# Mutations in a minibinder against a Streptomyces TIR domain-containing protein

The target is a TIR domain-containing protein from Streptomyces.

Target sequence: MHEIFVNYRTKGGKELAYLCDRALTSRFGPDAVFLARRSIGLGSDYAETLLRAARHCQALLVLISEEWLEAPDRNDPGGRALDDPEDWVRREIEEALAAEALVVPVFTGRKVEQLPPGRLPRSIAALATRQYIRLELSRFDYDMEQLANRLTRQLPGLAMLDAIHARAGVSVSPREPVGCSDDRTRRRPGAARHHRTA

Starting binder sequence: SRRLERLIASLYRVFDRILEEILEESKDDPEEYRRLEETIRRLSRASSLEEKKRIAEASGFERFQEAFAIFEEFRPAVLAAL

The two are predicted to dock like this:
């Protein structure tokens, strides 16, 4: 089960989605992040997996590029993707909202200022009123750090993962380092990493 | 509340995942691996949070103790809902 689900539309959102996945995985571990891969053509068997992941995530990050709102339906270019009830981006948002996950709009385009609730399907209109954050490629490291910090303040599981990774950087290991590049603490044989119980 | 129940379940799942990560970090040290595995087994059999706390504190694995201490920092809000 993944704490963070990265929801994105391939056109306009794929590159930033992969960067987010890499950054969040680096901070929280590979098991904390789910990245939906719609381009691999997974059939109906993957449908239940995707919806289950969206339903059980703690945070759904909705990457909203300039093209997101008006993205055309892949099977009907005259229609809008968001108006198709079978659109995966829409269905994932619907599942996360219904499950009361933390749904976070992430505006990735400089010209995207707000979502007009009247332009959203009724089932996801709540997205327009959620607290949001901006994530710009030109300052990706800073914006990504702010996003991750805010997530840890709202999601105890992410805060635990964050603290464990930071402790690995200061740990004392007997033979094997715990996989952190900043390990300046002593190593055991049998030495415990120093820590305080609350 | 439904949201609080989700946070509780997530907290326990993440804690179990952290314990598995700590165990896997020891796989090249068979003696430490066996000790950690036994400690995790004792935690899974413990029927109360107080017993789990004693097992974690007595384990001698600092990283294990720190993981439990962090877990306990977030637990009070969860327990208040129960």
């Amino acid at each position: 089960m993944h704490e963070i689900f990265v929801n994105y539309r391939t056109k306009g959102g794929k590159e930033l989605a992969y960067l987010c996945d890499r950054a969040l995985t680096s901070r929280f571990g590979p098991d904390a992040v789910f990245l939906a891969r719609r381009s691999i053509g997974l059939g109906s068997d993957y449908a239940e997996t995707l919806l289950r992941a969206a339903r059980h995530c703690q945070a759904l990050l909705v990457l909203i590029s300039e093209e997101w709102l008006e993205a055309p339906d892949r099977n009907d270019p005259g229609g809008r993707a968001l108006d198709d009830p079978e659109d995966w981006v829409r269905r994932e948002i619907e599942e996360a909202l219904a499950a009361e996950a933390l749904v976070v709009p992430v505006f990735t385009g400089r010209k995207v200022e707000q979502l007009p609730p009247g332009r959203l399907p009724r089932s996801i209109a709540a997205l327009a009123t959620r607290q949001y954050i901006r994530l710009e490629l030109s300052r990706f490291d800073y914006d990504m750090e702010q996003l991750a910090n805010r997530l840890t303040r709202q999601l105890p599981g992410l805060a635990m993962l964050d603290a464990i990774h930071a402790r690995a950087g200061v740990s004392v290991s007997p033979r094997e380092p715990v996989g952190c590049s900043d390990d300046r603490t002593r190593r055991r044989p049998g030495a415990a990493r120093h820590h305080r119980t609350a | 509340s439904r949201r609080l129940e989700r946070l509780i379940a997530s907290l326990y799942r993440v804690f179990d995942r952290i314990l598995e990560e700590i165990l896997e970090e020891s796989k090249d040290d068979p003696e430490e691996y066996r000790r950690l595995e036994e400690t995790i087994r004792r935690l899974s059999r413990a029927s109360s949070l107080e017993e789990k706390k004693r097992i974690a504190e007595a384990s001698g694995f600092e990283r294990f103790q720190e993981a439990f201490a962090i877990f306990e920092e977030f637990r009070p809000a969860v327990l208040a809902a129960l």

All structures and rankings here are computed predictions, and none has been tested by experiment.

(1) E62P replaces a glutamate in binder helix 4 that has no stable contact with the target. The candidate ranks lower than the starting design, which remains the baseline. No reliable binding pose is predicted, possibly because proline, lacking a backbone amide hydrogen, disturbs the helix.

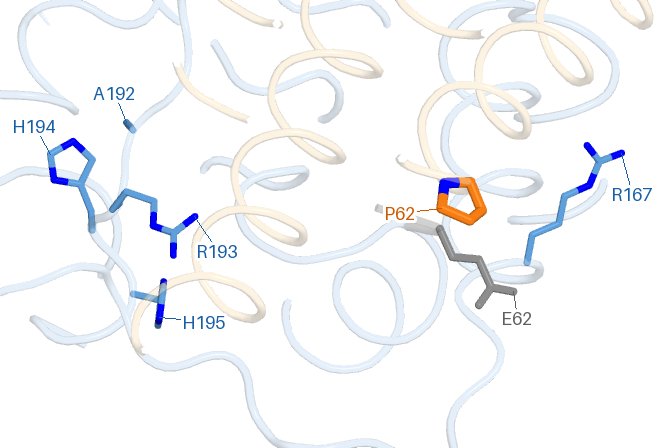
E62P with target R167 and A192 to H195, showing the old side chain in gray, the new in orange and target residues in blue. Here and below, any dashes link polar atoms that lie close in one sampled model; the text goes by what most predictions agree on, which may be fewer bonds.

(2) L7Y changes a helix 1 leucine that only grazes target Q58, L155 and P156. This candidate ranks higher and becomes the baseline. The pose shifts, Y7 packs against target P156, and binder R6 and E21 gain contacts with target A101 and H165, respectively. An aromatic ring probably covers the proline better than leucine does.

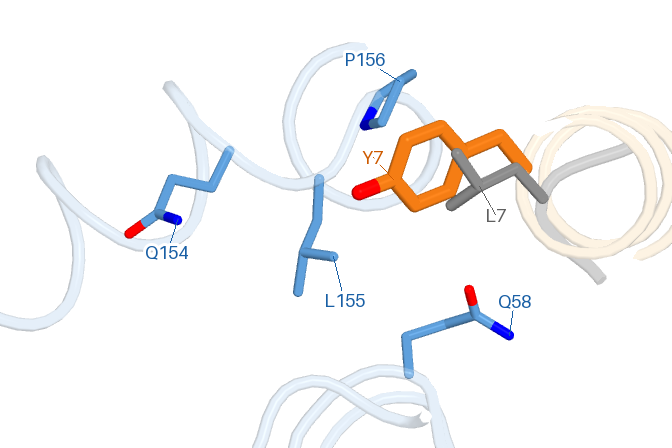
L7Y with target Q58, Q154, L155 and P156.

(3) R6E+S10V alters two helix 1 residues. R6 hydrogen-bonds to the backbone of target C57 and A99, while S10 rests on target Q58. The ranking falls far below the baseline, and the model cannot place the binder confidently. Glutamate cannot donate arginine's hydrogen bonds, a plausible cause, although S10V may contribute.

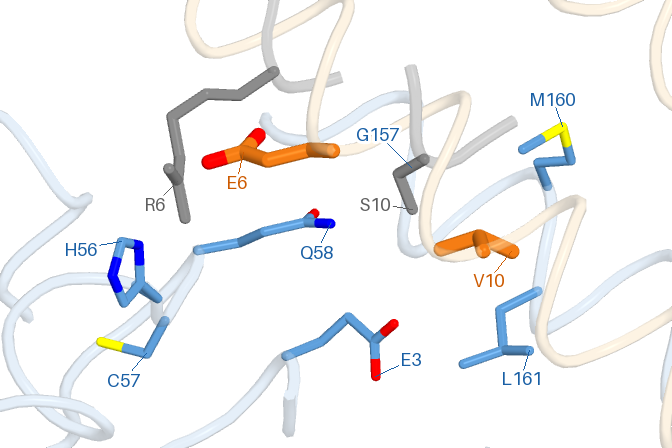
R6E+S10V with target residues including E3, H56, C57 and Q58.

(4) R63H replaces a helix 4 arginine that makes only glancing contact with target A168. The candidate ranks far lower, with no dependable pose. So slight a contact does not explain the loss.

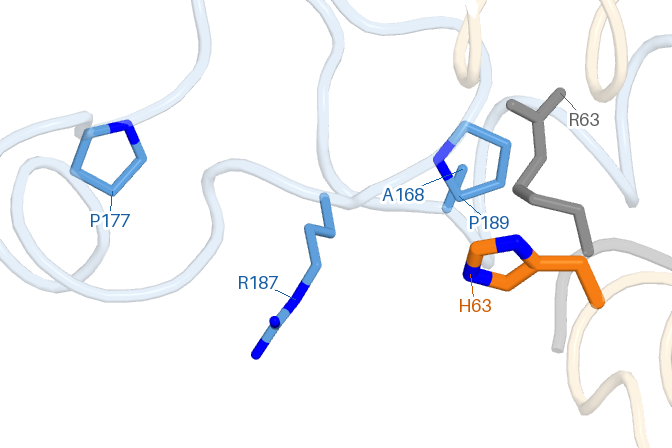
R63H with target A168, P177, R187 and P189.

(5) E73K reverses the charge of a helix 4 residue that forms a salt bridge with target R167. It ranks lower than the baseline. K73 finds no lasting partner, and its positive charge is probably unwelcome beside the arginine.

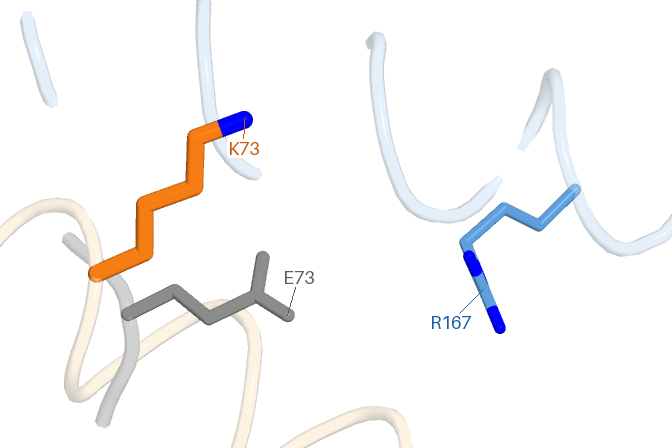
E73K with target R167.

(6) L11T+R13H+R17F changes three helix 1 residues. L11 packs against target P156 and M160, and R13 against target M1. R17 forms a salt bridge with target E3, hydrogen-bonds to the M1 backbone and rests on D31. The result ranks far lower, and its pose is uncertain. Both nonpolar packing and charge pairing are probably compromised, but the effects cannot be separated.

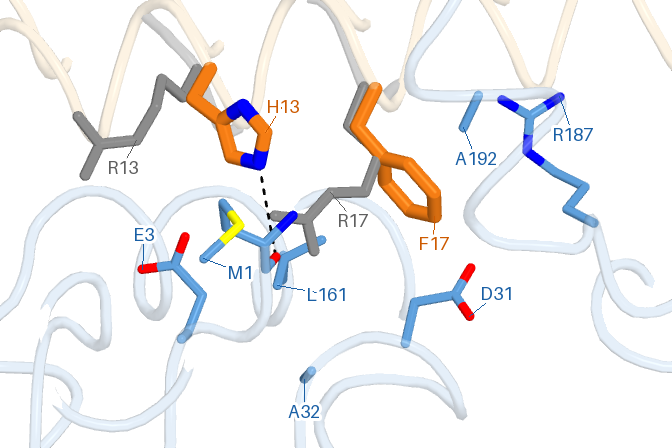
R17F and R13H with target residues including M1, E3 and D31.

(7) R17E+E66W+F71W alters the same arginine and two helix 4 residues. E66 has no stable target contact, and F71 lies against target M160. This combination also ranks far lower and yields no reliable pose. A glutamate facing target E3 and D31 is likely repelled, though either bulky tryptophan could share responsibility.

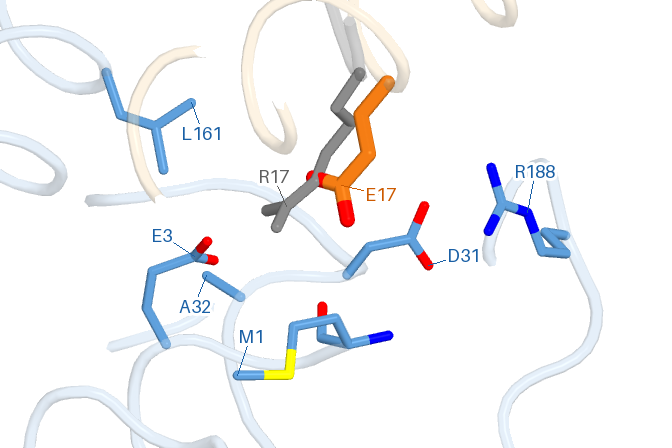
R17E, with the variant overlaid on the earlier design's pose, near target M1, E3 and D31.

(8) R13Q+R63Q neutralizes two binder arginines, one resting on target M1 and the other brushing target A168. The candidate ranks far below the baseline, without a well-defined pose. Both candidates that replace R63 fare poorly, suggesting a role its contacts do not reveal, but R13Q may matter too.

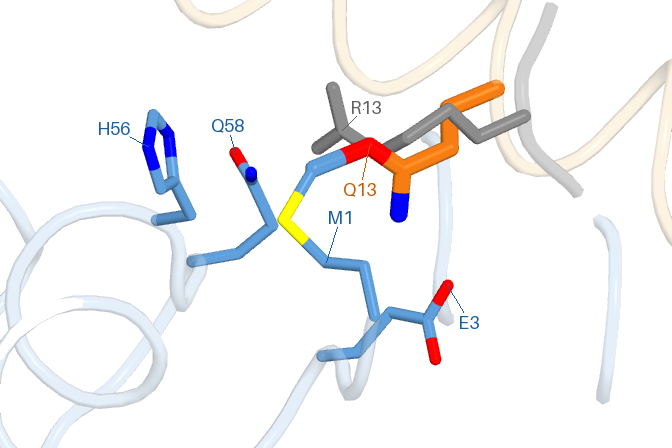
R13Q with target M1, E3, H56 and Q58.

(9) R2N shortens a residue at the start of helix 1 that hydrogen-bonds to the backbone of target A98. It ranks higher and is carried forward. N2 bonds to the backbone of target A99 instead, the pose shifts, and the salt bridge from binder E73 to target R167 is lost. The shorter side chain may allow a better seating, though the contacts give no clear reason.

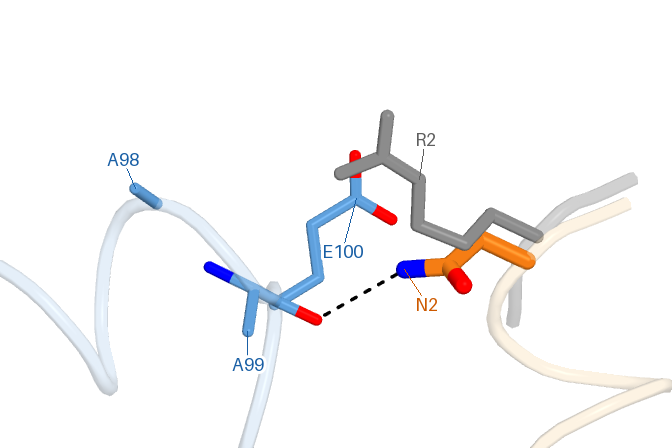
R2N with target A98, A99 and E100.

(10) F74Y adds a hydroxyl to a helix 4 ring that packs against target A159, M160 and A163. A far lower ranking follows. The pose shifts, and Y74 keeps A159 and M160 but loses A163. The hydroxyl may be hard to accommodate on this nonpolar patch in this particular binder.

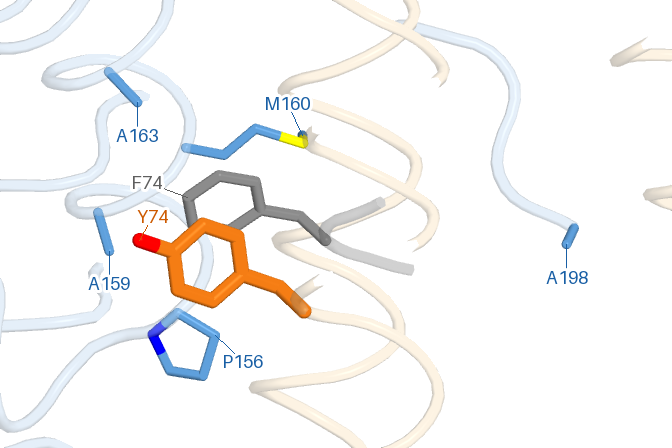
F74Y with target residues including A159, M160 and A163.

(11) E21R+A67V+F74Y combines that mutation with two others. In the baseline, E21 in helix 1 hydrogen-bonds to target H165, and A67 in helix 4 touches target I164. The candidate ranks higher, and all three mutations enter the baseline. In a shifted pose, R21 lies along target V170 to V172 and hydrogen-bonds to the backbone of S171, V172 and S173. V67 stays on I164, and Y74 contacts all of A159, M160 and A163. Binder I18 and I22 reach target V170 and the E73 salt bridge returns, while binder R6 loses some contacts. Since F74Y alone ranks far lower, the gain appears to depend on E21R, A67V or both, plausibly through the new hold on the target loop.

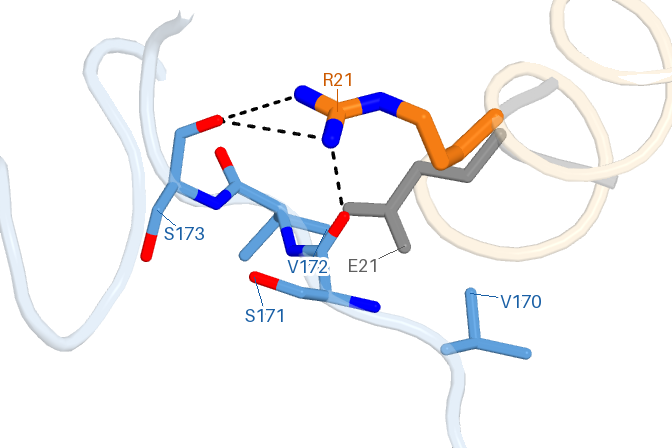
E21R, with the old binder overlaid on the new pose, beside target V170 to S173.

(12) E66K reverses the charge of a helix 4 residue that now lightly touches target R167 and A168. The ranking is essentially unchanged, and the baseline stands. K66 packs against A168 and binder R6 regains target A101, but binder R21 loses its bond to target S173. These small changes may cancel out.

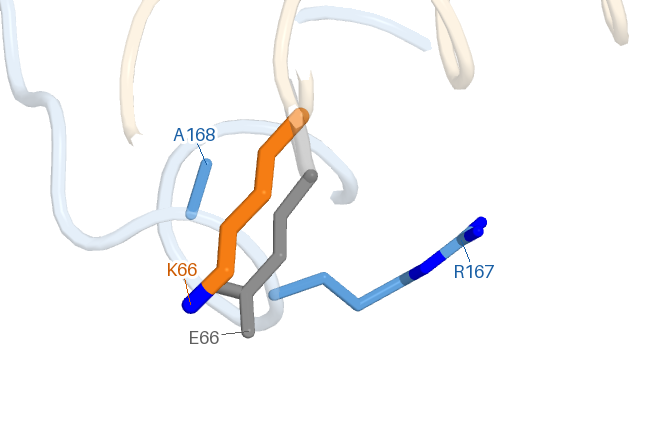
E66K with target R167 and A168.

(13) R17A truncates the binder arginine that pairs with target E3 and now hydrogen-bonds to the backbone of both M1 and D31. It ranks far lower. A17 has no stable contact, and the pose shifts. Binder R6 gains contacts, but binder I18 and R21 lose target V170, and R21 its bond to S171. This single mutation suggests that R17 anchors helix 1 and helps position its neighbors.

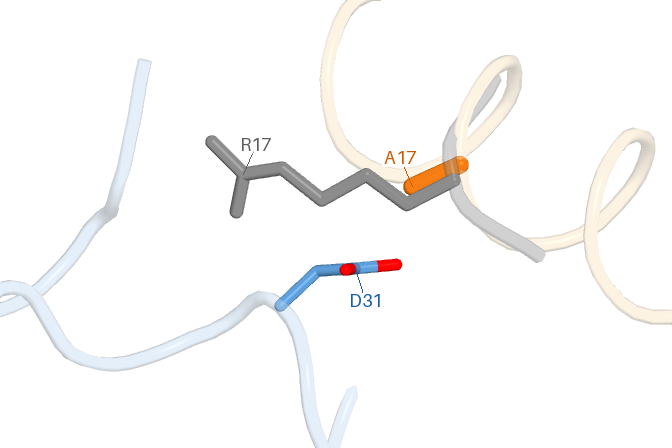
R17A, with the old binder overlaid on the new pose, beside target D31.

(14) V14I+L79M enlarges a helix 1 valine seated on target G157, M160 and L161, and replaces a helix 4 leucine with no stable target contact. The candidate ranks about level with the baseline and is not kept. I14 additionally touches target E3, while M79 stays uninvolved. Binder E24 gains a salt bridge with target R175, and binder L11 loses target P156. The extra methyl group appears to be tolerated without clear benefit.

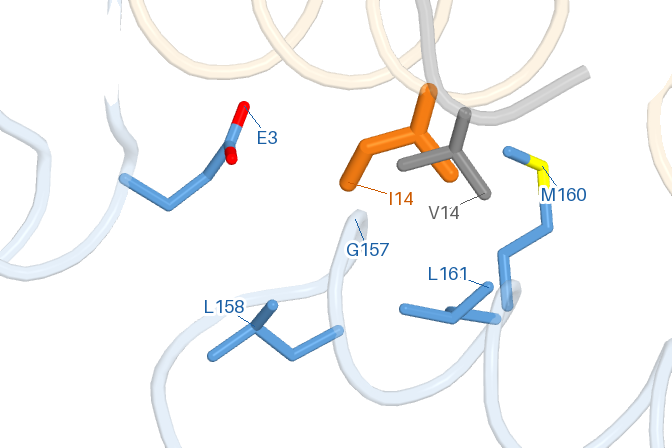
V14I with target E3, G157, L158, M160 and L161.

(15) I18V+A81Q trims a helix 1 isoleucine that packs against target L161, I164 and V170, and replaces a helix 4 alanine with no stable target contact. The pair ranks higher and forms the new baseline. V18 retains I164 and V170 but leaves L161, and Q81 finds no partner. Valine may fit with less crowding, but neither mutation is tested alone.

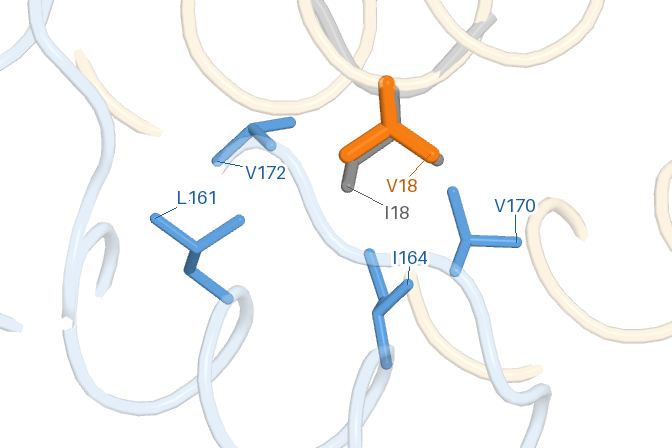
I18V with target L161, I164, V170 and V172.

(16) N2R+R41G restores arginine where N2 bonds to the backbone of target A99, and removes a helix 2 side chain with no stable target contact. The ranking barely moves, so the baseline is retained. R2 bonds to the backbone of target A98 and rests on A99, while G41 stays uninvolved. The earlier advantage of asparagine may depend on context, though R41G clouds the comparison.

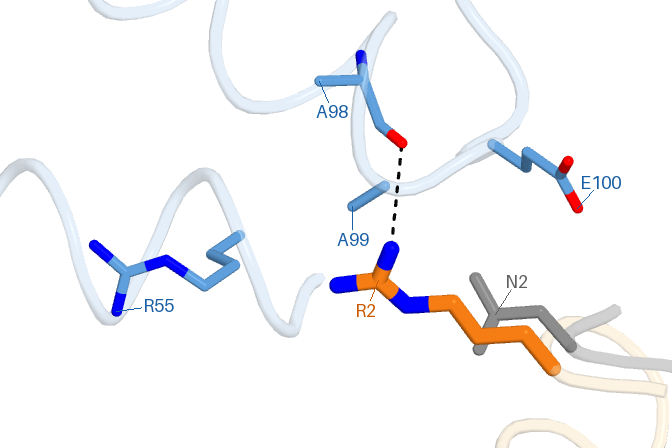
N2R with target R55, A98, A99 and E100.

(17) V14I+F71Y again enlarges the valine on target G157, M160 and L161, and adds a hydroxyl to the helix 4 ring on M160. This candidate ranks lower and is set aside. I14 again reaches target E3, and Y71 remains on M160. Because V14I is tolerated alongside L79M, the likelier cause is the polar hydroxyl near a nonpolar surface.

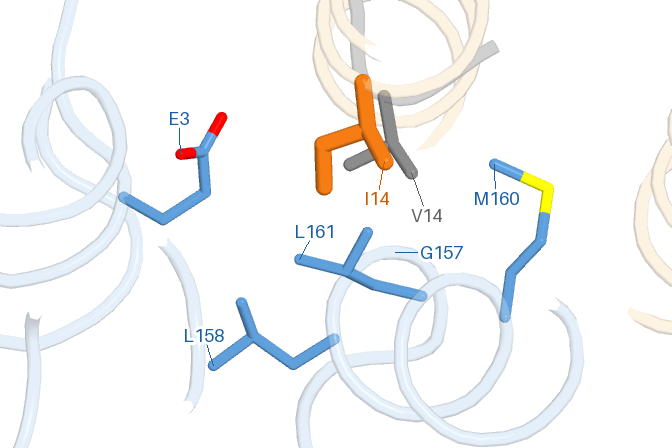
V14I with target G157, M160, L161 and neighboring residues.

The best design is candidate 15, which carries R2N+L7Y+I18V+E21R+A67V+F74Y+A81Q. It ranks far higher than the starting design, and its interface is predicted with confidence.

Final binder sequence: SNRLERYIASLYRVFDRVLERILEESKDDPEEYRRLEETIRRLSRASSLEEKKRIAEASGFERFQEVFAIFEEYRPAVLAQL

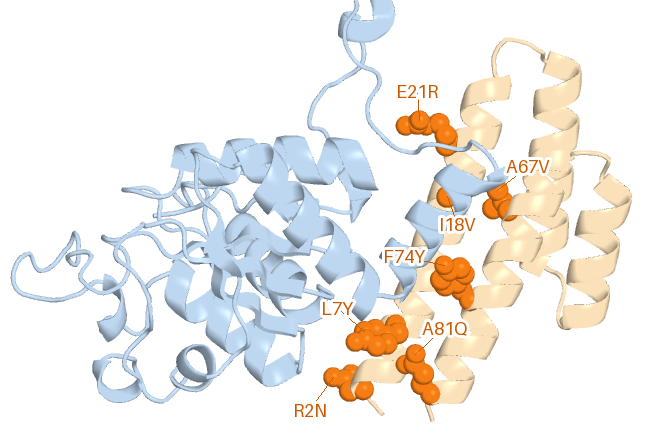
The final complex, with the target pale blue, the binder pale orange and side chains that differ from the start as orange spheres.

The predictions favor a binder whose helices 1 and 4 cover the nonpolar target surface from P156 to I164, together with V170. This calls for an aromatic ring at binder position 7, aliphatic side chains at 11, 14, 18, 22, 67, 70 and 78, and phenylalanine at 71. Tyrosine at 74 is favored only in combination with the mutations at 21 and 67.

Around this core, the predictions favor binder arginines that reach target backbone and acidic groups: R17 at M1, E3 and D31, R6 at R55 and C57, and R21 along S171 to S173. Only R17 is tested alone. Binder S10 and R13 add contacts to target E3, position 2 suits a hydrogen-bond donor, and position 73 prefers glutamate to lysine opposite target R167. The changes to avoid are loss of the arginine at 17, proline at 62, replacement of R63 despite its slight contact, and probably a negative charge at 6 or a larger or more polar ring at 71.